The starting design was a 77-residue minibinder, rich in arginine and with a long run of serines near its middle. It had no well-defined place on its target, the anaerobic ribonucleoside-triphosphate reductase-activating protein.

Target sequence: MNYASIRKMDISNGEGLGIALFVQGCPIHCKGCFNSSTWDPKGGKPFKSGDMLDLLFFADEPGIKRFSILGGEPLAEYNVEKIAEIIKCFRRHYGNEIKIWLYTGYTYENIMKKRLFSRDKEINKLRRSVIKNVDILVDGQYMEQLKDMNLKYRGSSNQRIIDVKKSTPRKVIKYIN

Starting binder sequence: EDRRLRRRIRRATRRLRRRFRALFLRFLRFAASSSSSSSSSSSSFVRRARDLFSRRFRRRRRLMRRRVIREYYALNR

All structures and binding changes described here came from a structure prediction model's assessment of each interface, and none was measured. Each mutant was built from, and compared with, the best design up to that point, called the parent sequence.

The first mutant carried R to W at position 60, in the binder's second helix, and came out behind in the prediction. A positive charge gave way to a large aromatic ring, but neither version docked convincingly, so no particular contact explained the decline. The parent sequence was kept.

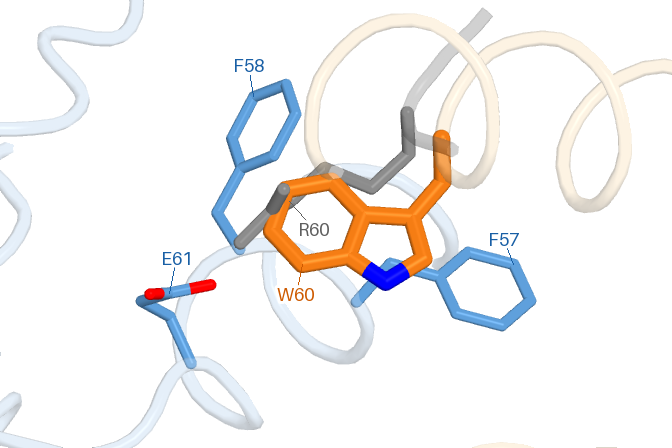
R to W at position 60 near target F57, F58 and E61, with the old binder overlaid on the new pose, the old side chain gray, the new one orange and target residues blue. Only one of the repeated predictions is pictured each time, with dashes for its possible hydrogen bonds; only those that persist from model to model count as bonds in the text.

With R to T at position 26, S to E at position 33 and F to Y at position 53, computed binding went up sharply, and the binder acquired a defined pose. On its first helix, T26 lay against target C89 and R92, while E33 grazed target K88. On its second, Y53 rested on target L53 and F57. A small, neutral threonine plausibly suited the neighborhood of a target arginine better than another positive charge, although the gain could not be assigned to one mutation. This mutant became the parent sequence.

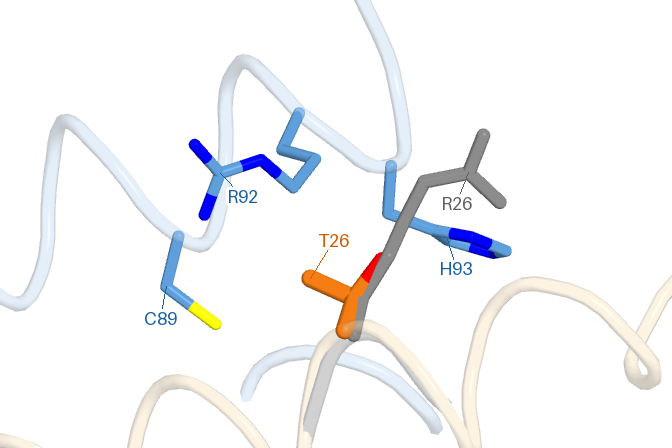
R to T at position 26, with target C89, R92 and H93.

Combining F to M at position 27, F to L at position 30 and F to L at position 57 greatly reduced predicted binding. Binder F27 had covered target S49 and L53, and binder F30 had sat among target M52, E85, I86 and C89; the binder's F57 had only brushed the target's F57. The mutant had no reliable pose, suggesting that hydrophobicity alone might not replace the shape of these rings.

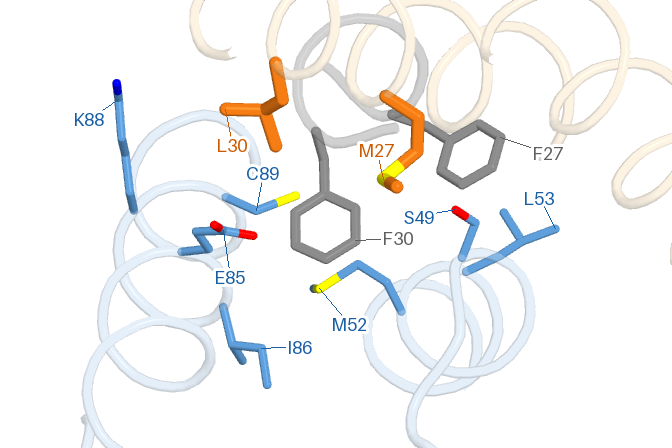
F to L at position 30 and F to M at position 27, with target S49, M52, L53, E85, I86, K88 and C89.

R to M at position 19, A to L at position 31 and L to E at position 52 were together strongly disfavored by the calculation, and docking became uncertain. Binder R19 had formed a salt bridge with target D60, which methionine could not reproduce. Binder A31 had lightly touched target S49, and binder L52 target S49, G50 and L53. Added bulk or a carboxylate beside this uncharged patch may also have contributed.

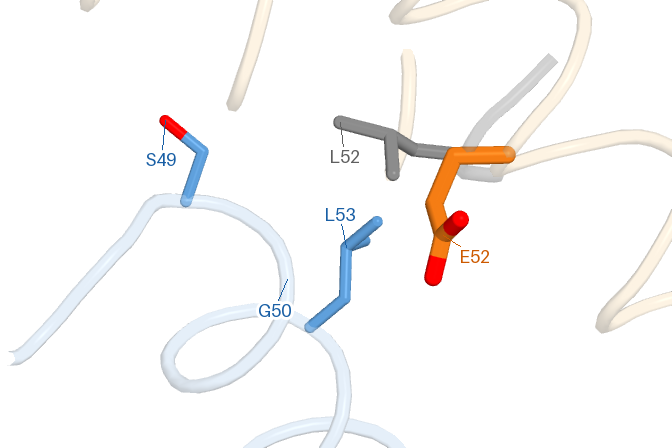
L to E at position 52, overlaid on the earlier pose, with target S49, G50 and L53.

F to Y at position 27, on its own, was predicted to bind more weakly. The ring still met target S49 and L53, but its hydroxyl gained no hydrogen bond. Binder L52 settled onto target L53, while binder F20 lost target D60, binder Y53 lost target F57, and binder R56 lost its hydrogen bond to the target G50 backbone. Accommodating the hydroxyl apparently disturbed neighboring contacts.

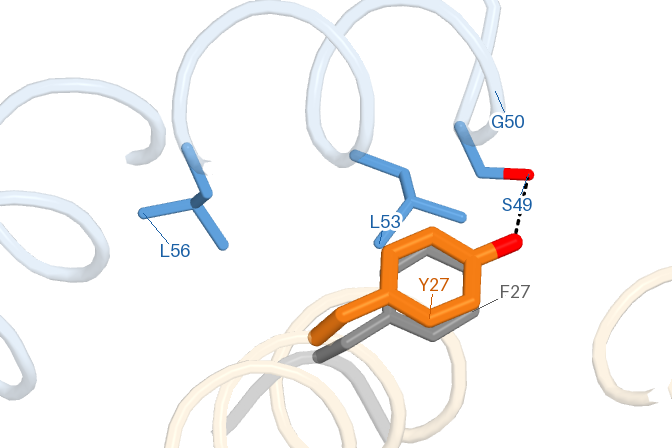
F to Y at position 27, with target S49, G50, L53 and L56.

For L to P at position 23, computed binding went down steeply. The leucine had nestled against target L56, F57 and H93, and with proline no dependable pose remained. Proline offers less hydrophobic reach and lacks the amide hydrogen needed within a helix, so it probably damaged both the contact and the first helix itself.

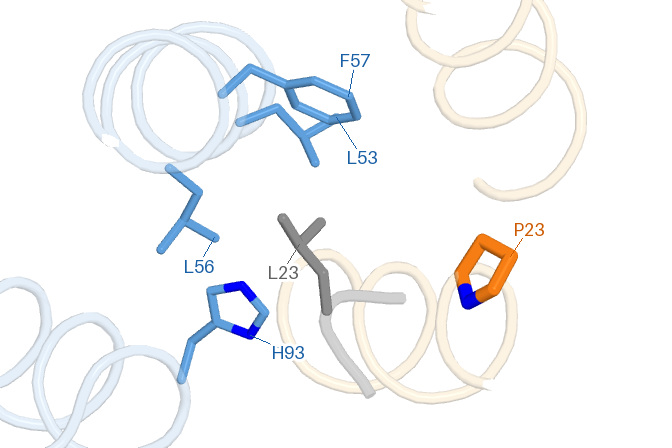
L to P at position 23, overlaid on the earlier pose, with target L53, L56, F57 and H93.

F to W at position 20 left predicted binding essentially unchanged. Tryptophan kept the contacts with target F57 and D60 and added a hydrogen bond to the latter. Binder F24 and L52 gained contact with target L53, and binder F45 with target S49, but binder R19 lost its packing on target D60 and binder R56 let go of target G50. Gains and losses seemed to cancel, and the mutation was not retained.

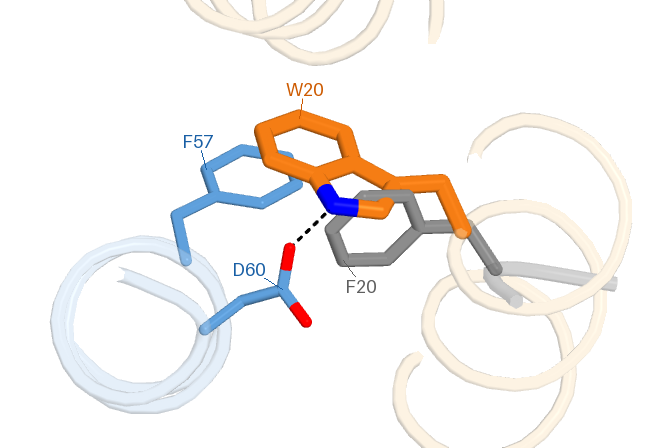
F to W at position 20, with target F57 and D60.

The mutant with Y to K at position 53 came out far behind in the prediction. The tyrosine had lain across target L53 and F57, whereas the lysine version found no settled position. This single substitution suggested that a flexible, charged side chain was a poor replacement for a ring on that hydrophobic surface.

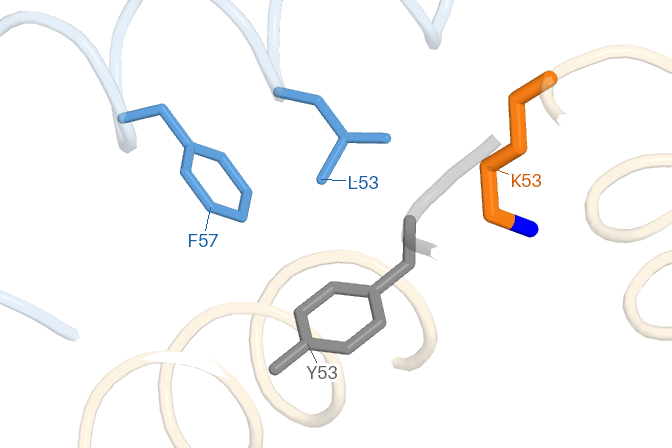
Y to K at position 53, overlaid on the earlier pose, with target L53 and F57.

L to N at position 23, T to I at position 26 and R to Q at position 29 together reduced predicted binding, and the binder docked differently. Its N23 abandoned target L56, F57 and H93 to touch target R92 and hydrogen-bond to that residue's backbone. Binder I26 kept target R92 but lost C89. Binder R29 had lain against the like-charged target R92, whereas Q29 made no lasting contact. Any relief from repulsion apparently failed to offset the lost hydrophobic packing.

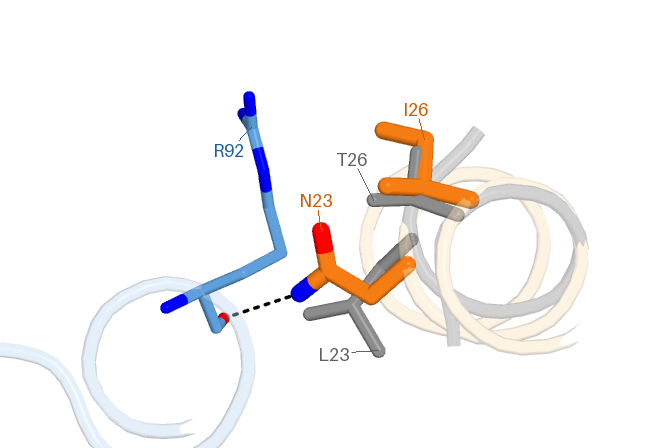
L to N at position 23 and T to I at position 26 beside target R92, with the old binder overlaid on the new pose.

A mutant bearing F to L at position 20, F to L at position 30 and S to V at position 34 was predicted to bind far more weakly, and lacked a trustworthy pose. It gave up the rings that had met target F57 and D60 and the patch around target M52, along with a hydrogen bond from binder S34 to target E85. Leucine at position 30 was again a suspect, though not an isolated one.

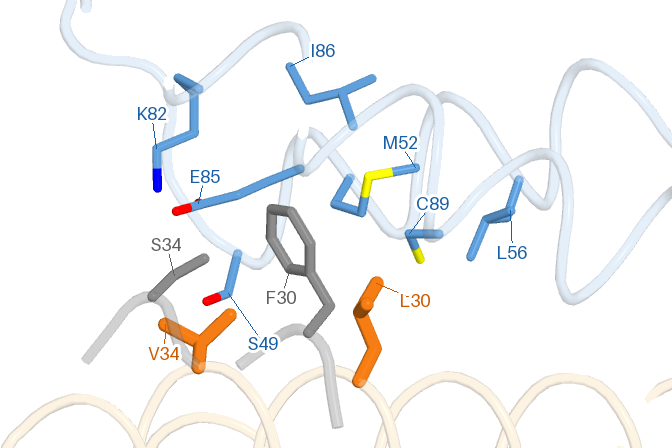
F to L at position 30 and S to V at position 34, overlaid on the earlier pose, with target S49, M52, L56, K82, E85, I86 and C89.

L to Q at position 23, F to L at position 30 and E to D at position 33 also sent computed binding far down, leaving the docking unresolved. Binder E33 had only skimmed target K88, so shortening it seemed the least likely cause. More probable were the polar amide facing target L56 and F57 and the missing ring beside target M52 and C89.

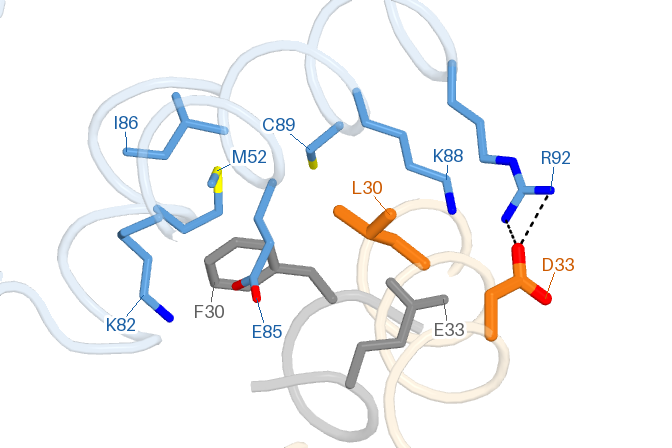
F to L at position 30 and E to D at position 33, with target M52, K82, E85, I86, K88, C89 and R92.

The calculation heavily disfavored the combination of R to F at position 19, L to I at position 23 and R to W at position 56. No clear pose survived. Binder R56 had formed a salt bridge with target D54, hydrogen-bonded to the target G50 backbone and stretched along target L53 and F57. Losing it together with the bridge from binder R19 to target D60 probably mattered more than the conservative change beside target L56.

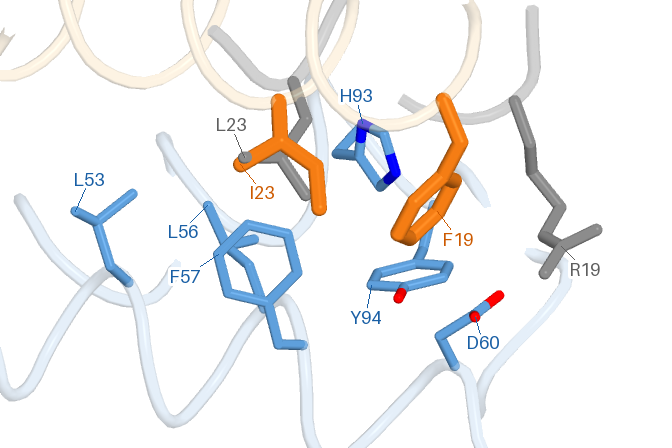
L to I at position 23 and R to F at position 19, with target L53, L56, F57, D60, H93 and Y94.

With F to M at position 27, S to N at position 34 and R to H at position 56, predicted binding was severely reduced and the placement became unreliable. Histidine, shorter and mostly neutral, was unlikely to bridge target G50 and D54 as arginine had. The ring on target L53 and the serine bonded to target E85 were replaced too, so the cause remained ambiguous.

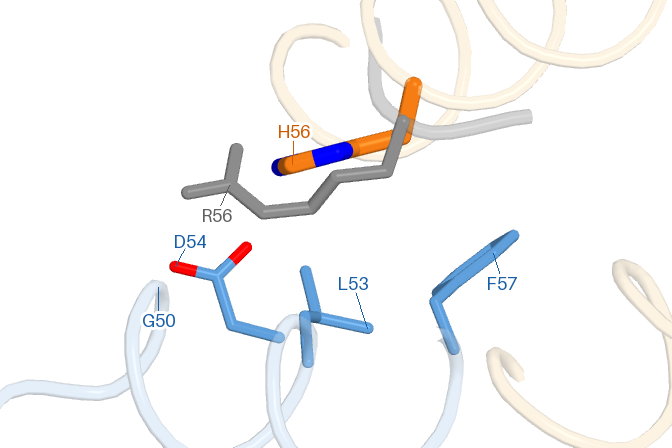
R to H at position 56, overlaid on the earlier pose, with target G50, L53, D54 and F57.

F to Y at position 30 improved predicted binding. The ring stayed against target M52, E85 and C89, no longer packing on I86, and gained a hydrogen bond to target K82. Tyrosine seemed well matched to a hydrophobic patch with a polar rim, where its hydroxyl could find a partner. This mutant became the parent sequence.

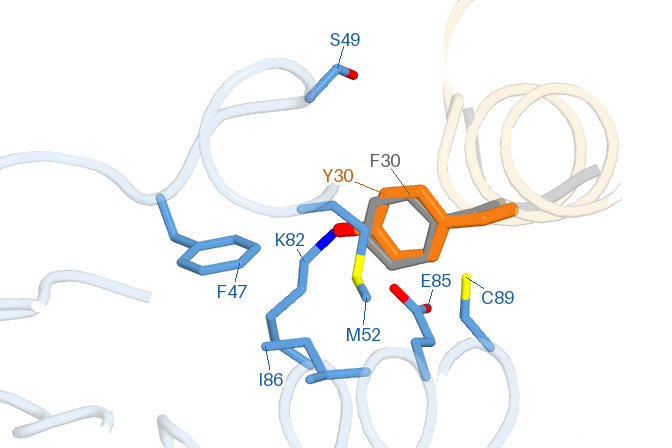
F to Y at position 30, with target F47, S49, M52, K82, E85, I86 and C89.

Tested in this new background, F to Y at position 27 came out behind in the prediction. The tyrosine kept the earlier contacts, added target M52 and now hydrogen-bonded to target S49; other gains included a salt bridge from binder R59 to target E61. However, binder E33 lost a salt bridge to target K88, and binder R56 again lost its hold on target G50. A satisfied hydroxyl apparently did not repay these disturbances, and phenylalanine stayed.

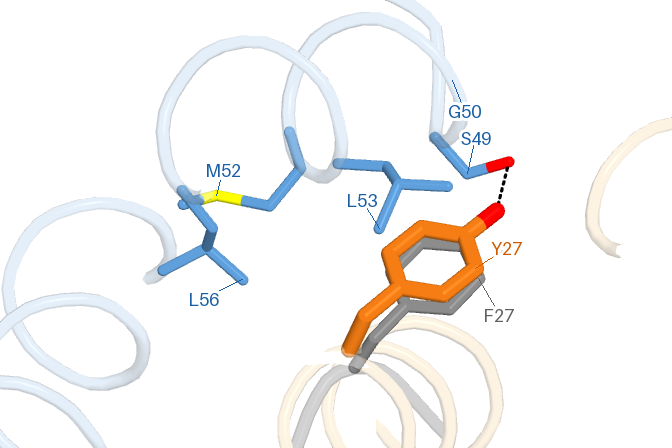
F to Y at position 27, with target S49, G50, M52, L53 and L56.

F to S at position 20, L to I at position 23 and S to V at position 34 were together predicted to bind more tightly, and all were carried forward. Binder S20 kept target F57 but not D60, which binder I23 now reached in addition to target L56, F57 and H93. Binder V34 packed against target E85 in place of the former hydrogen bond. Binder T26 gained a hydrogen bond to target H93, and binder L52 and R56 gained packing on target G50 and D54, respectively. The bridge from binder E33 to target K88 and the contact between the two chains' F57 residues were lost. No single mutation could be credited, but I23 and V34, both seen earlier in disfavored combinations, were evidently tolerated here.

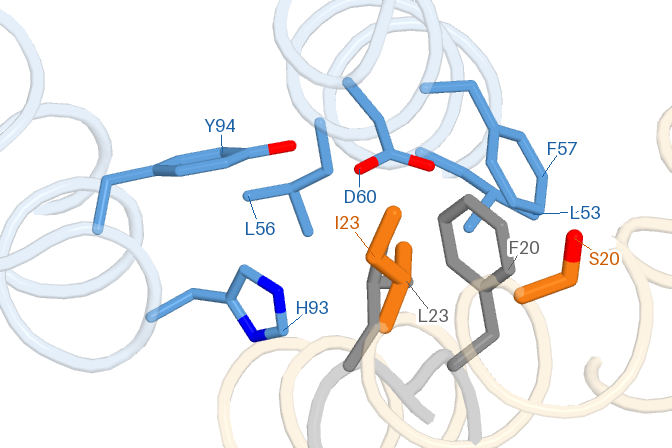
L to I at position 23 and F to S at position 20, with target L53, L56, F57, D60, H93 and Y94.

This mutant was the best design overall, with a confidently modelled interface and predicted binding far above that of the start. It carried S20, I23, T26, Y30, E33, V34 and Y53.

Final binder sequence: EDRRLRRRIRRATRRLRRRSRAIFLTFLRYAAEVSSSSSSSSSSFVRRARDLYSRRFRRRRRLMRRRVIREYYALNR

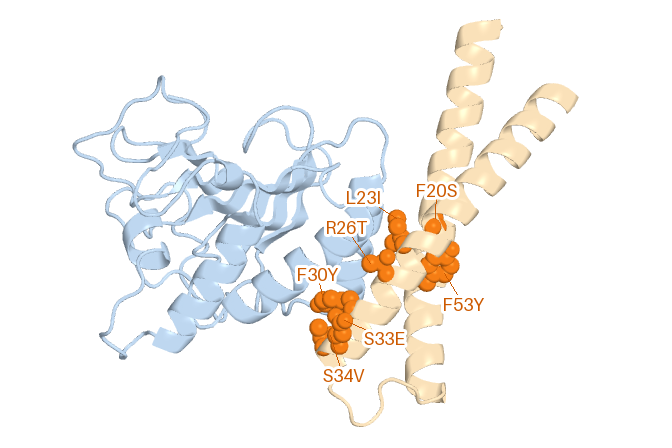
The final complex, with the target pale blue, the binder pale orange and side chains that differ from the start as orange spheres.

Overall, the predictions favored two binder helices covering the target's hydrophobic M52, L53, L56, F57 and C89. They favored an aliphatic residue at binder position 23, phenylalanine at 27, tyrosine at 30 to reach target K82, and an aromatic ring at 53. Position 20 did not require a ring, and position 26 accommodated a small polar residue beside target R92 and H93. Around this core, the preferred design matched charges: binder R19 with target D60, binder R56 with target D54, binder R60 with target D60 and E61, binder R67 with target E61, and binder E33 with target R92. Like charges persisted between binder R29 and target R92 and between binder R59 and target K8, and their cost was not isolated.

The clearest substitutions to avoid, according to the predictions, were proline at binder position 23, tyrosine at 27, lysine at 53 and tryptophan at 60. Polar residues at 23, methionine at 27, leucine at 30 and replacements of binder R19 or R56 were disfavored as well, though only in combinations. A new hydrogen bond was favored by the calculation when it left the surrounding interface largely intact.